# Side-chain swaps in a minibinder against an HMA domain-containing protein

The target is an HMA domain-containing protein from *Caldimonas brevitalea*.

Target sequence: MDGLQWVGKTATVMLFVGQSVTTPAFGCGVCVEDKMAATYDHDVVQRAAAQKRLVVFCNVKGVVKPEQMLQAAKSIPGVDADTVRASAQPMALSFALDPGVQTPERAVARVAALLGPTTEVSLIRTLSPR

Starting binder sequence: QKKKLKLIEEVRFRMPGDDEIYSVSVYKDEDGEGYIEIENSKEKYFSELKKDEDFSKLFGYKLKELVKNEEDLKELRIIAISLARKALAQ

Computed backbone of the complex, before any changes:
């Protein structure tokens, strides 16, 4: 449904950030939500739900480039290669997964194994079809 | 003062166990400043986006009025932060 147009609406700007001291940079006090948001792709989530697939969100620690995360996850059985998303800052990874082929826990463990012992990959959350 | 806003991206979705439709829209004005609008049938939240802002705090208490429970708040925050990052990256 592409008919809804918000373009052209006049909006009042409300500034709630007063003269307070500048907040720390992103990542300060990093929570699970920031890692998920960094790799969240709404089209992936919607397609996964329509296809009865899970969306797996992972925390990543270590020295690893997004390309390495992408290639590792794309090789895992049950992972939909076109859905893999990676972020370097914050370091995070997400992908759609067919639960009939692979469990989220095992998929994450396989990615961790491929990235090597100096990289930690852990499961943050799995979104199920609604 | 009214500013003209260009829509960058809009996401519409329904919360689990709820018929409520939410929309999250991010905009840029002519000066390159980013804005976010989060809306359901009852309430609208609107804010300027700043590059150095802690989105965890920005999308905390003020979004609580839009949702029925903490789980919906968590999901709404993730979507809002994701779109805010996309708007600021442009």
């Amino acid at each position: 449904m592409d008919g809804l147009q918000w373009v052209g609406k006049t909006a009042t700007v409300m500034l709630f950030v007063g003269q307070s001291v500048t907040t720390p940079a992103f990542g300060c006090g990093v929570c699970v939500e920031d890692k998920m948001a960094a790799t969240y792709d709404h089209d992936v989530v919607q397609r996964a739900a329509a296809q009865k697939r899970l969306v797996v969100f992972c925390n990543v620690k270590g020295v690893v480039k997004p390309e390495q995360m992408l290639q590792a996850a794309k090789s895992i059985p049950g992972v939909d290669a076109d859905t893999v998303r990676a972020s370097a800052q914050p370091m995070a990874l997400s992908f759609a997964l067919d639960p009939g082929v692979q469990t989220p826990e095992r998929a994450v463990a396989r990615v961790a194994a491929l990235l090597g012992p100096t990289t930690e990959v852990s499961l943050i959350r799995t979104l199920s079809p609604r | 003062q009214k500013k003209k806003l260009k829509l960058i991206e809009e996401v519409r979705f329904r919360m689990p166990g709820d018929d409520e439709i939410y929309s999250v829209s991010v905009y840029k004005d002519e000066d390159g400043e980013g804005y976010i609008e989060i809306e359901n049938s009852k309430e609208k939240y609107f804010s300027e986006l700043k590059k150095d802002e802690d989105f965890s705090k920005l999308f905390g208490y003020k979004l609580k009025e839009l949702v029925k429970n903490e789980e919906d708040l968590k999901e709404l925050r993730i979507i809002a932060i994701s779109l805010a990052r996309k708007a600021l990256a442009q």

All structures and changes in binding described here are computed, and none has been measured.

## Mutant 1: K62R

The binder is modified through K62R, and its predicted affinity holds about steady. Lys62, on the binder's first helix, has no lasting contact with the target, and arginine keeps its positive charge. The mutant cannot be placed confidently on the target, so no new contact can be assigned. Lysine stays.

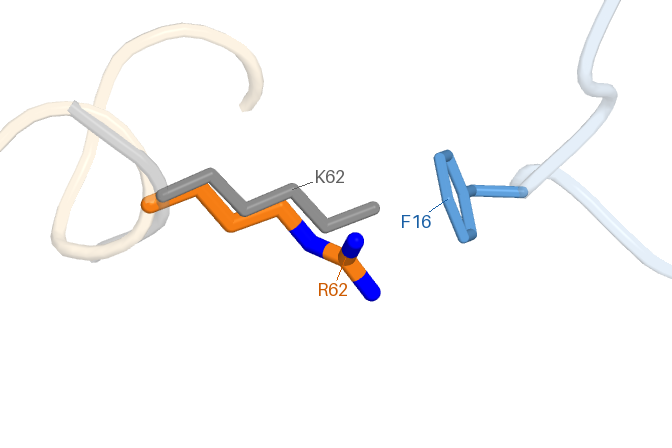
K62R is overlaid on the earlier pose near target Phe16, with the old side chain gray, the new one orange and the target blue. In every panel, a dashed line is a polar contact in that particular model; only those that persist from model to model count as bonds in the text.

## Mutant 2: S82I

Given S82I, the binder is predicted to bind less well. Ser82, on its second helix, rests against target Ala37 and Tyr40 and hydrogen-bonds to the Tyr40 backbone. Isoleucine has no hydroxyl for that bond, and its branched side chain may crowd a close fit, though the mutant's pose is uncertain. Serine is kept.

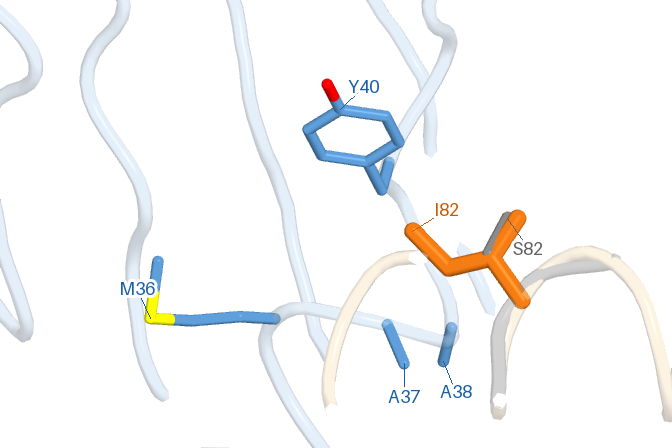
S82I is overlaid on the earlier pose beside target Met36, Ala37, Ala38 and Tyr40.

## Mutant 3: E53I

E53I leaves the predicted stability of the complex about unchanged. The swap trades a charge for a hydrophobic group in a binder loop, where neither residue touches the target consistently. The binder adopts a different pose without apparent benefit, and the swap is dropped.

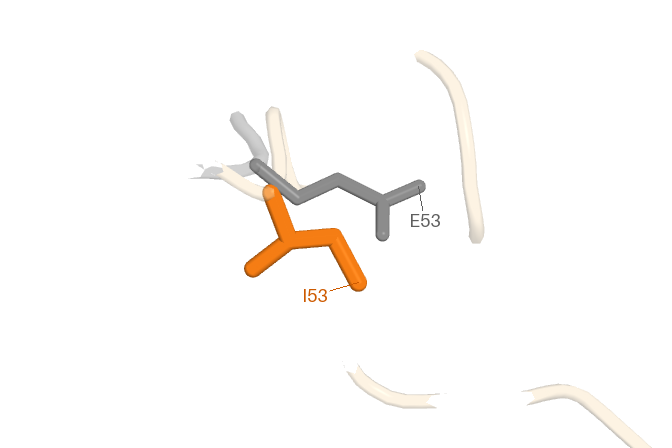
E53I is shown with the old binder overlaid on the new pose and no target residue close enough to draw.

## Mutant 4: P16L

When P16L is introduced, the modelled complex is about as tight as before. Pro16, in a binder loop, lies against Arg130, the last residue of the target sequence. Leucine is also nonpolar and might serve similarly, but no reliable pose emerges to confirm that. Proline remains.

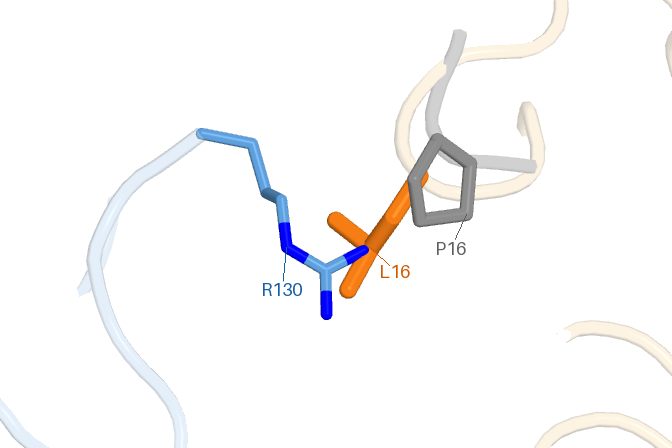
P16L is overlaid on the earlier pose next to target Arg130.

## Mutant 5: F46M

With F46M, the binder's predicted hold is neither tighter nor looser. Neither the ring nor the flexible methionine makes a steady target contact from this spot on the binder's fourth strand. A shift in pose brings binder Phe13 against target His42, with no clear gain overall, so Phe46 is retained.

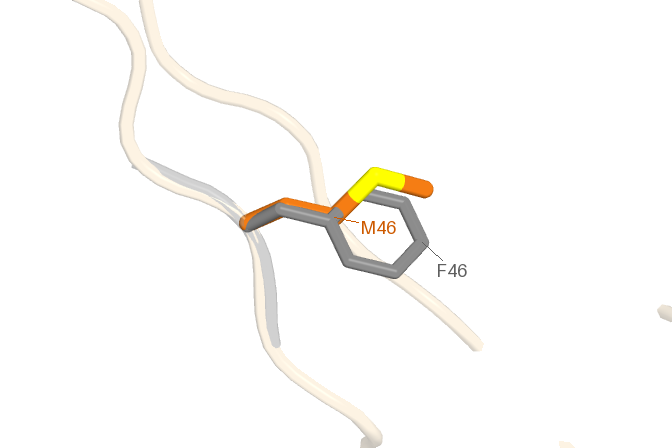
F46M is shown with the old binder overlaid on the new pose and no target residue within drawing range.

## Mutant 6: I78W

The I78W mutant is predicted to bind less tightly than the best design so far. Ile78, on the binder's second helix, nestles among target Glu33, Met36, Ala37 and Tyr40. Tryptophan offers more hydrophobic surface, but its rigid double ring probably fits this space poorly. The mutant has no dependable pose and is set aside.

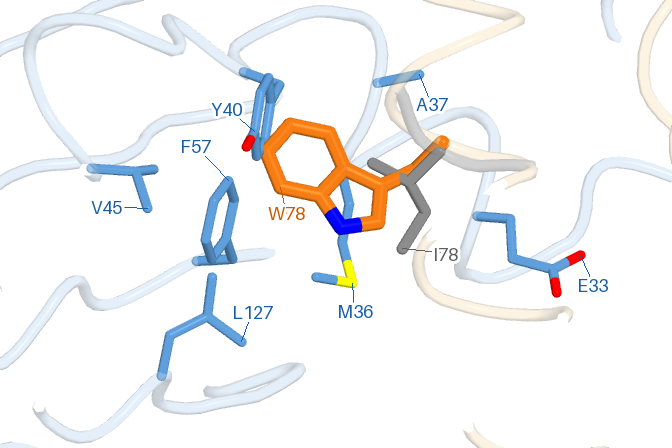
I78W is overlaid on the earlier pose among target residues including Glu33, Met36, Ala37 and Tyr40.

## Mutant 7: I78F

The I78F swap lowers the binder's predicted affinity. Phenylalanine is smaller than tryptophan, yet it too leaves the pose uncertain where isoleucine had a defined seat against target Met36 and its neighbors. This suggests that shape matters here as well as hydrophobicity. Ile78 stays.

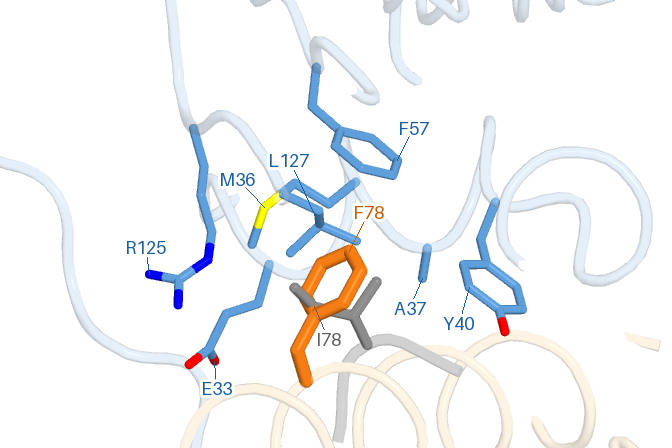
I78F is shown with target Glu33, Met36, Ala37, Tyr40, Phe57, Arg125 and Leu127.

## Mutant 8: K74F

If the binder receives K74F, it is predicted to bind better. Lys74, one helical turn before Ile78, only grazes target Glu33 and Arg125. Phenylalanine settles against Met36 and Arg125. A ring suits both the nonpolar methionine and the long arginine side chain, and the swap also removes a positive charge near that arginine.

The pose adjusts, and binder Glu71 and Asp72 form salt bridges with target Arg130, against which Glu71 also packs. Binder Ser82 loses its hydrogen bond to the target's Tyr40 backbone, but the new contacts appear to outweigh that. This mutant becomes the best design so far.

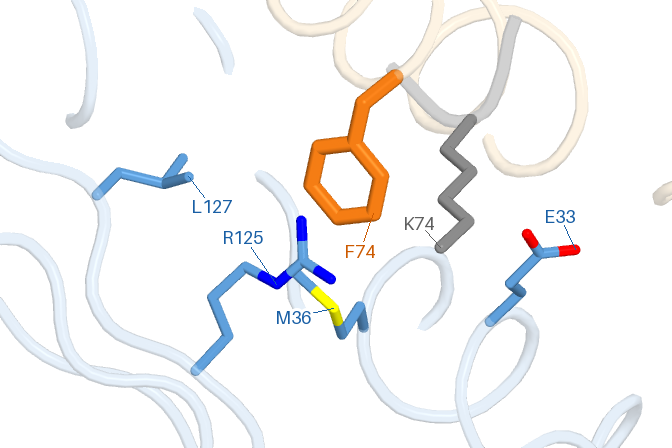
K74F is shown with target Glu33, Met36, Arg125 and Leu127.

## Mutant 9: P16D

P16D is predicted to destabilize the complex. An aspartate beside target Arg130 could in principle form a salt bridge, but it merely packs there, as proline did. The pose moves, and binder Ser56 meets target Val30. Meanwhile binder Glu71 loses its packing on Arg130, Asp72 its salt bridge there, and Arg85 its hydrogen bond to the target's Gln89 backbone. The added acid seems to disturb an existing arrangement, and it is not adopted.

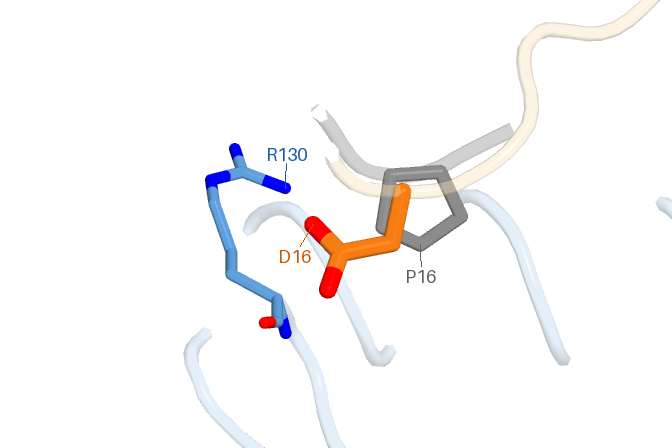
P16D is shown beside target Arg130, with the old binder overlaid on the new pose.

## Mutant 10: E71W

Once E71W is introduced, the modelled complex is weaker. Glu71, early in the binder's second helix, both packs against target Arg130 and pairs with its charge. Tryptophan does neither and only brushes Arg125. As the pose shifts, binder Asp72 and Glu75 also lose their salt bridges to Arg130, suggesting that the three acids work together. Glu71 is kept.

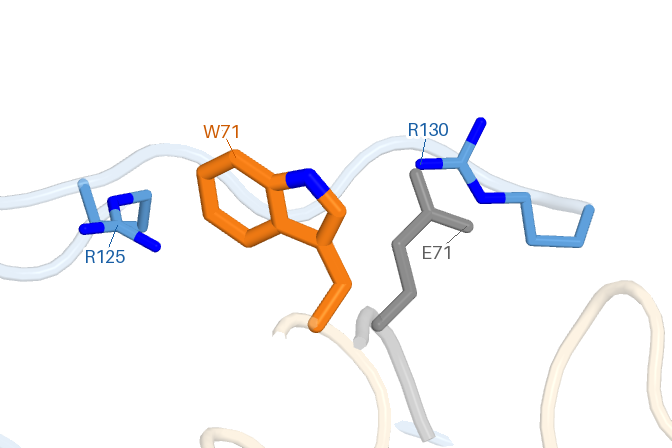
E71W is shown with target Arg125 and Arg130.

## Mutant 11: E71K+E75R

Under E71K+E75R, the binder's predicted hold loosens. Both glutamates form salt bridges with target Arg130, and Glu75 also hydrogen-bonds to target Tyr40. Positive replacements would be expected to repel the arginine. The binder docks differently, with Lys71 against target Ser20 and Arg75 against target Phe16. The two swaps cannot be judged separately here, and neither is carried forward.

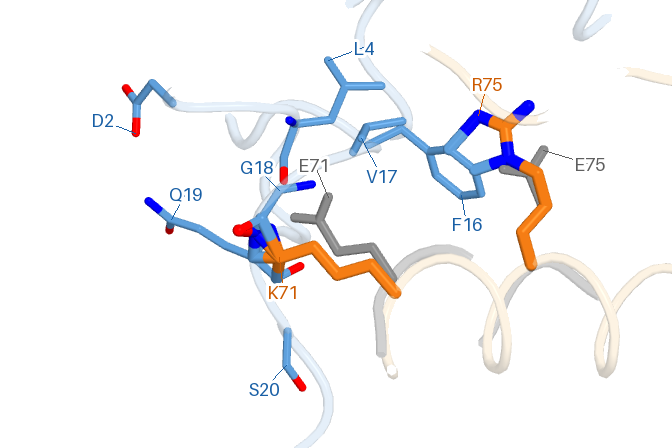
E71K+E75R is shown near target residues including Phe16, Val17 and Ser20, with the old binder overlaid on the new pose.

## Mutant 12: E75A

The E75A mutant is expected to bind less tightly than the best design so far. Alanine favors helices but can reproduce neither the salt bridge to target Arg130 nor the hydrogen bond to Tyr40. The binder again takes another pose, with Ala75 against target Val17. Simply removing this acid appears enough to unsettle the interface, so Glu75 stays.

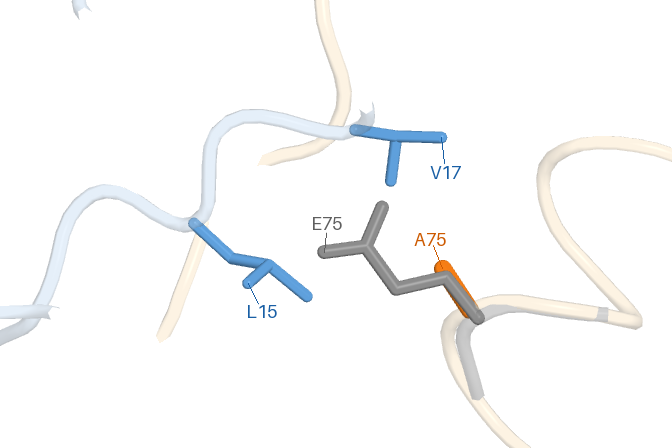
E75A is shown near target Leu15 and Val17, with the old binder overlaid on the new pose.

## Mutant 13: P16W+S82Y

The binder is altered through P16W+S82Y, and its predicted affinity falls sharply. Pro16 lies against target Arg130, while Ser82 now touches target Ala37 and hydrogen-bonds to its backbone. Both become large aromatics, and no convincing pose results. Crowding at position 82 would agree with S82I, but the tryptophan may contribute too. Both swaps are discarded.

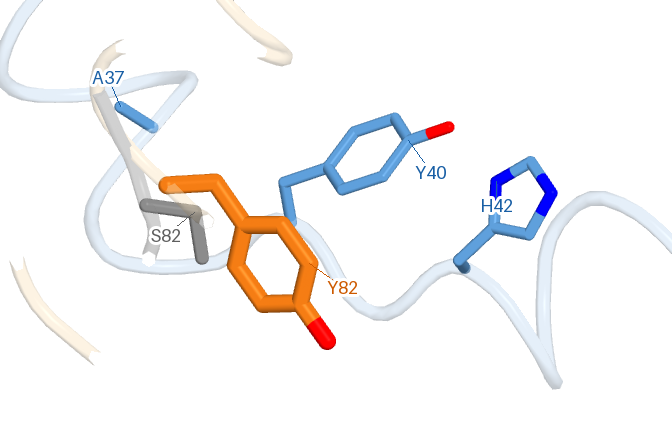
The S82Y swap is shown with target Ala37, Tyr40 and His42.

## Mutant 14: K3P+Y61E

Given K3P+Y61E, the binder is predicted to bind better. Position 3 is in a loop near the binder's N-terminus and position 61 is on its first helix. Neither has a steady target contact before or after, so although the pose shifts, the contacts do not explain the gain. Proline restricts the backbone and the pair makes the binder more negative, either of which could act indirectly. Neither swap can be credited alone, and both enter the best design so far.

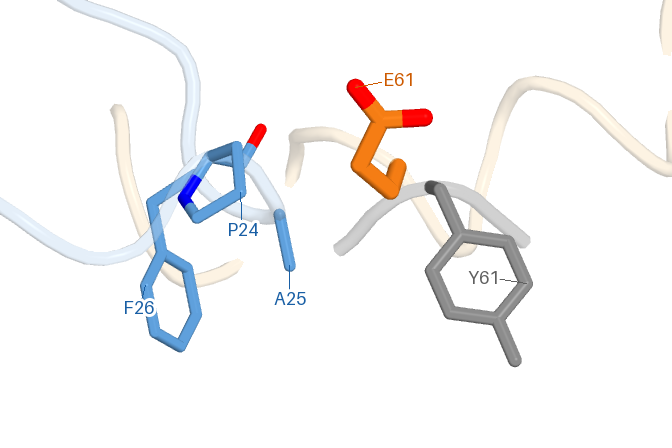
The Y61E swap is shown near target Pro24, Ala25 and Phe26, with the old binder overlaid on the new pose.

## Mutant 15: R12F

R12F makes the predicted complex less stable. Arg12, on the binder's first strand, lightly touches target His42 and Gln46, while phenylalanine only skims target Trp6. The pose shifts and binder Ile81 gains contact with target Glu33. Arginine may suit its polar neighbors better, but such faint contacts explain little. Arg12 is retained.

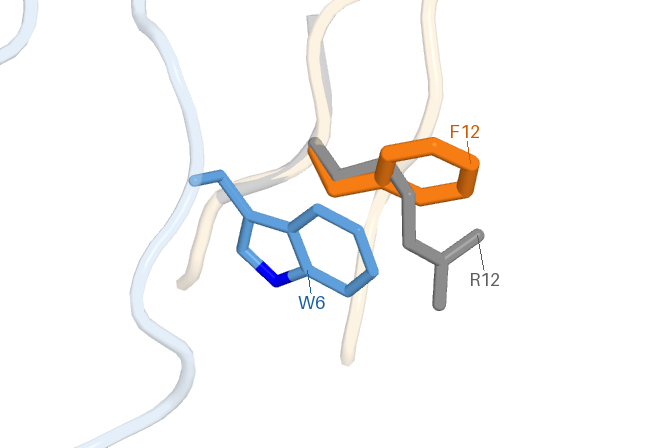
R12F is shown near target Trp6, with the old binder overlaid on the new pose.

## Mutant 16: K62V

When K62V is introduced, the modelled complex is tighter. Lys62 has no steady target contact, whereas valine just reaches target Phe16 in a shifted pose. Since arginine made little difference here in an earlier design, the benefit may come from replacing a long, charged side chain with a compact, nonpolar one. The contact is too light to establish that. Val62 joins the best design so far.

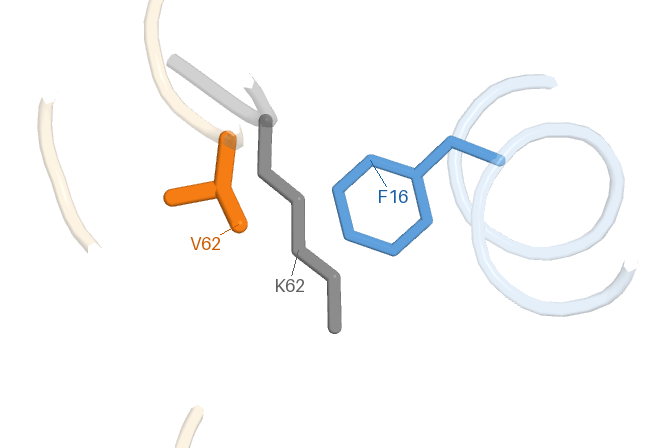
K62V is shown near target Phe16, with the old binder overlaid on the new pose.

## Mutant 17: V67A

With V67A, the binder's predicted hold is looser. Neither residue contacts the target steadily from this loop ahead of the binder's second helix, yet the pose moves. Binder Glu75 gains a hydrogen bond to target Tyr40 and binder Arg77 packs against target Glu33, but Glu71 loses its packing on target Arg130 and Asp72 its salt bridge. Valine may help position these nearby acids, and it stays.

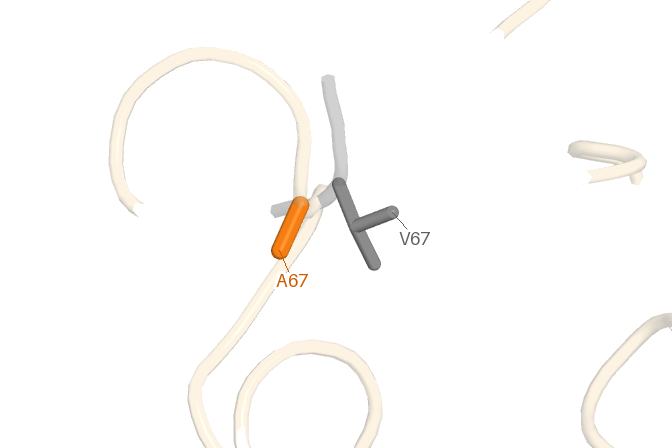
V67A is shown with no target residue near enough to draw.

## Mutant 18: I78V

The I78V mutant is predicted to bind far less tightly than the best design so far. Valine, just one carbon smaller, still touches target Glu33, Met36, Ala37 and Tyr40, but the binder shifts. Its Phe74 picks up target Val32, and its Arg77 and Ile81 pack against Glu33. In exchange, binder Phe13 leaves target His42, and Glu71 loses both its packing and its salt bridge with target Arg130. With larger rings also faring worse, isoleucine seems to supply the size and shape that seat the helix. It is kept.

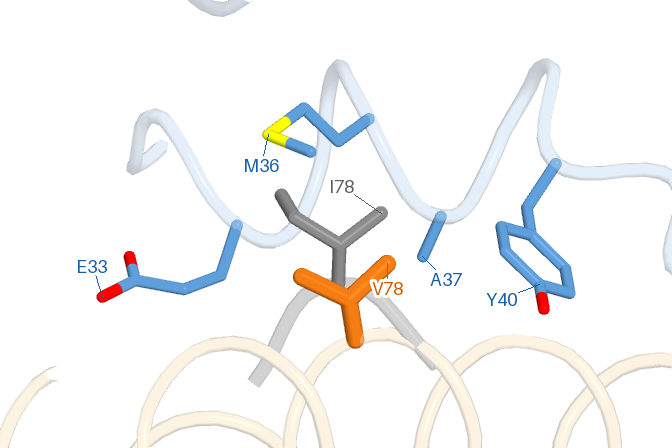
I78V is shown with target Glu33, Met36, Ala37 and Tyr40.

## The final design

The best design overall is mutant 16, which carries K3P+Y61E+K62V+K74F. It is predicted to bind far better than the starting binder, and its interface is modelled with confidence.

Final binder sequence: QKPKLKLIEEVRFRMPGDDEIYSVSVYKDEDGEGYIEIENSKEKYFSELKKDEDFSKLFGEVLKELVKNEEDLFELRIIAISLARKALAQ

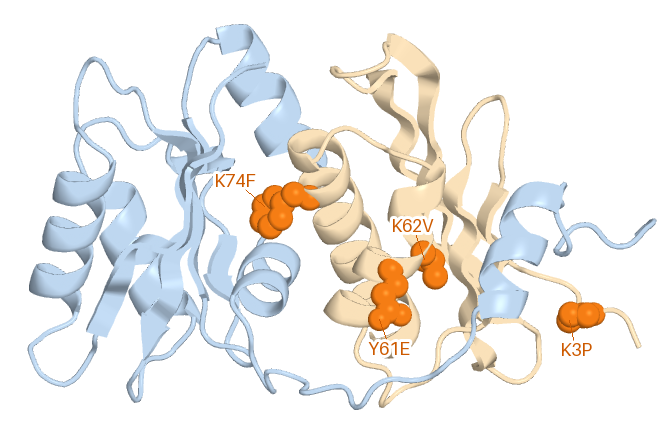
The final complex is shown with the target pale blue, the binder pale orange and the side chains that differ from the start as orange spheres.

## What this target wants from a binder

The predictions favor a binder helix laid across target Glu33, Met36, Ala37 and Tyr40. They prefer isoleucine at binder position 78, flanked by hydrophobic Ile79 on Tyr40 and Ile81 on Ala37, with an aromatic ring at 74 against Met36 and Arg125. Small, polar Ser82 bonds to the Ala37 backbone. Binder Arg77 pairs with target Glu33, and Arg85 bonds to the target's Gln89 backbone.

They also favor acids at binder positions 71, 72 and 75 around target Arg130, with Pro16 packed alongside. Nonpolar contacts complete the interface: binder Val11 and Phe13 on target His42, and binder Phe46 on target Trp6. At the margins, Val62, Val67, Arg12 and the Pro3 and Glu61 pair are preferred, for less certain reasons.

The swaps to avoid, by these predictions, are those that enlarge or shrink Ile78, add bulk at 82, remove or reverse the charges at 71 and 75, or put aspartate at 16.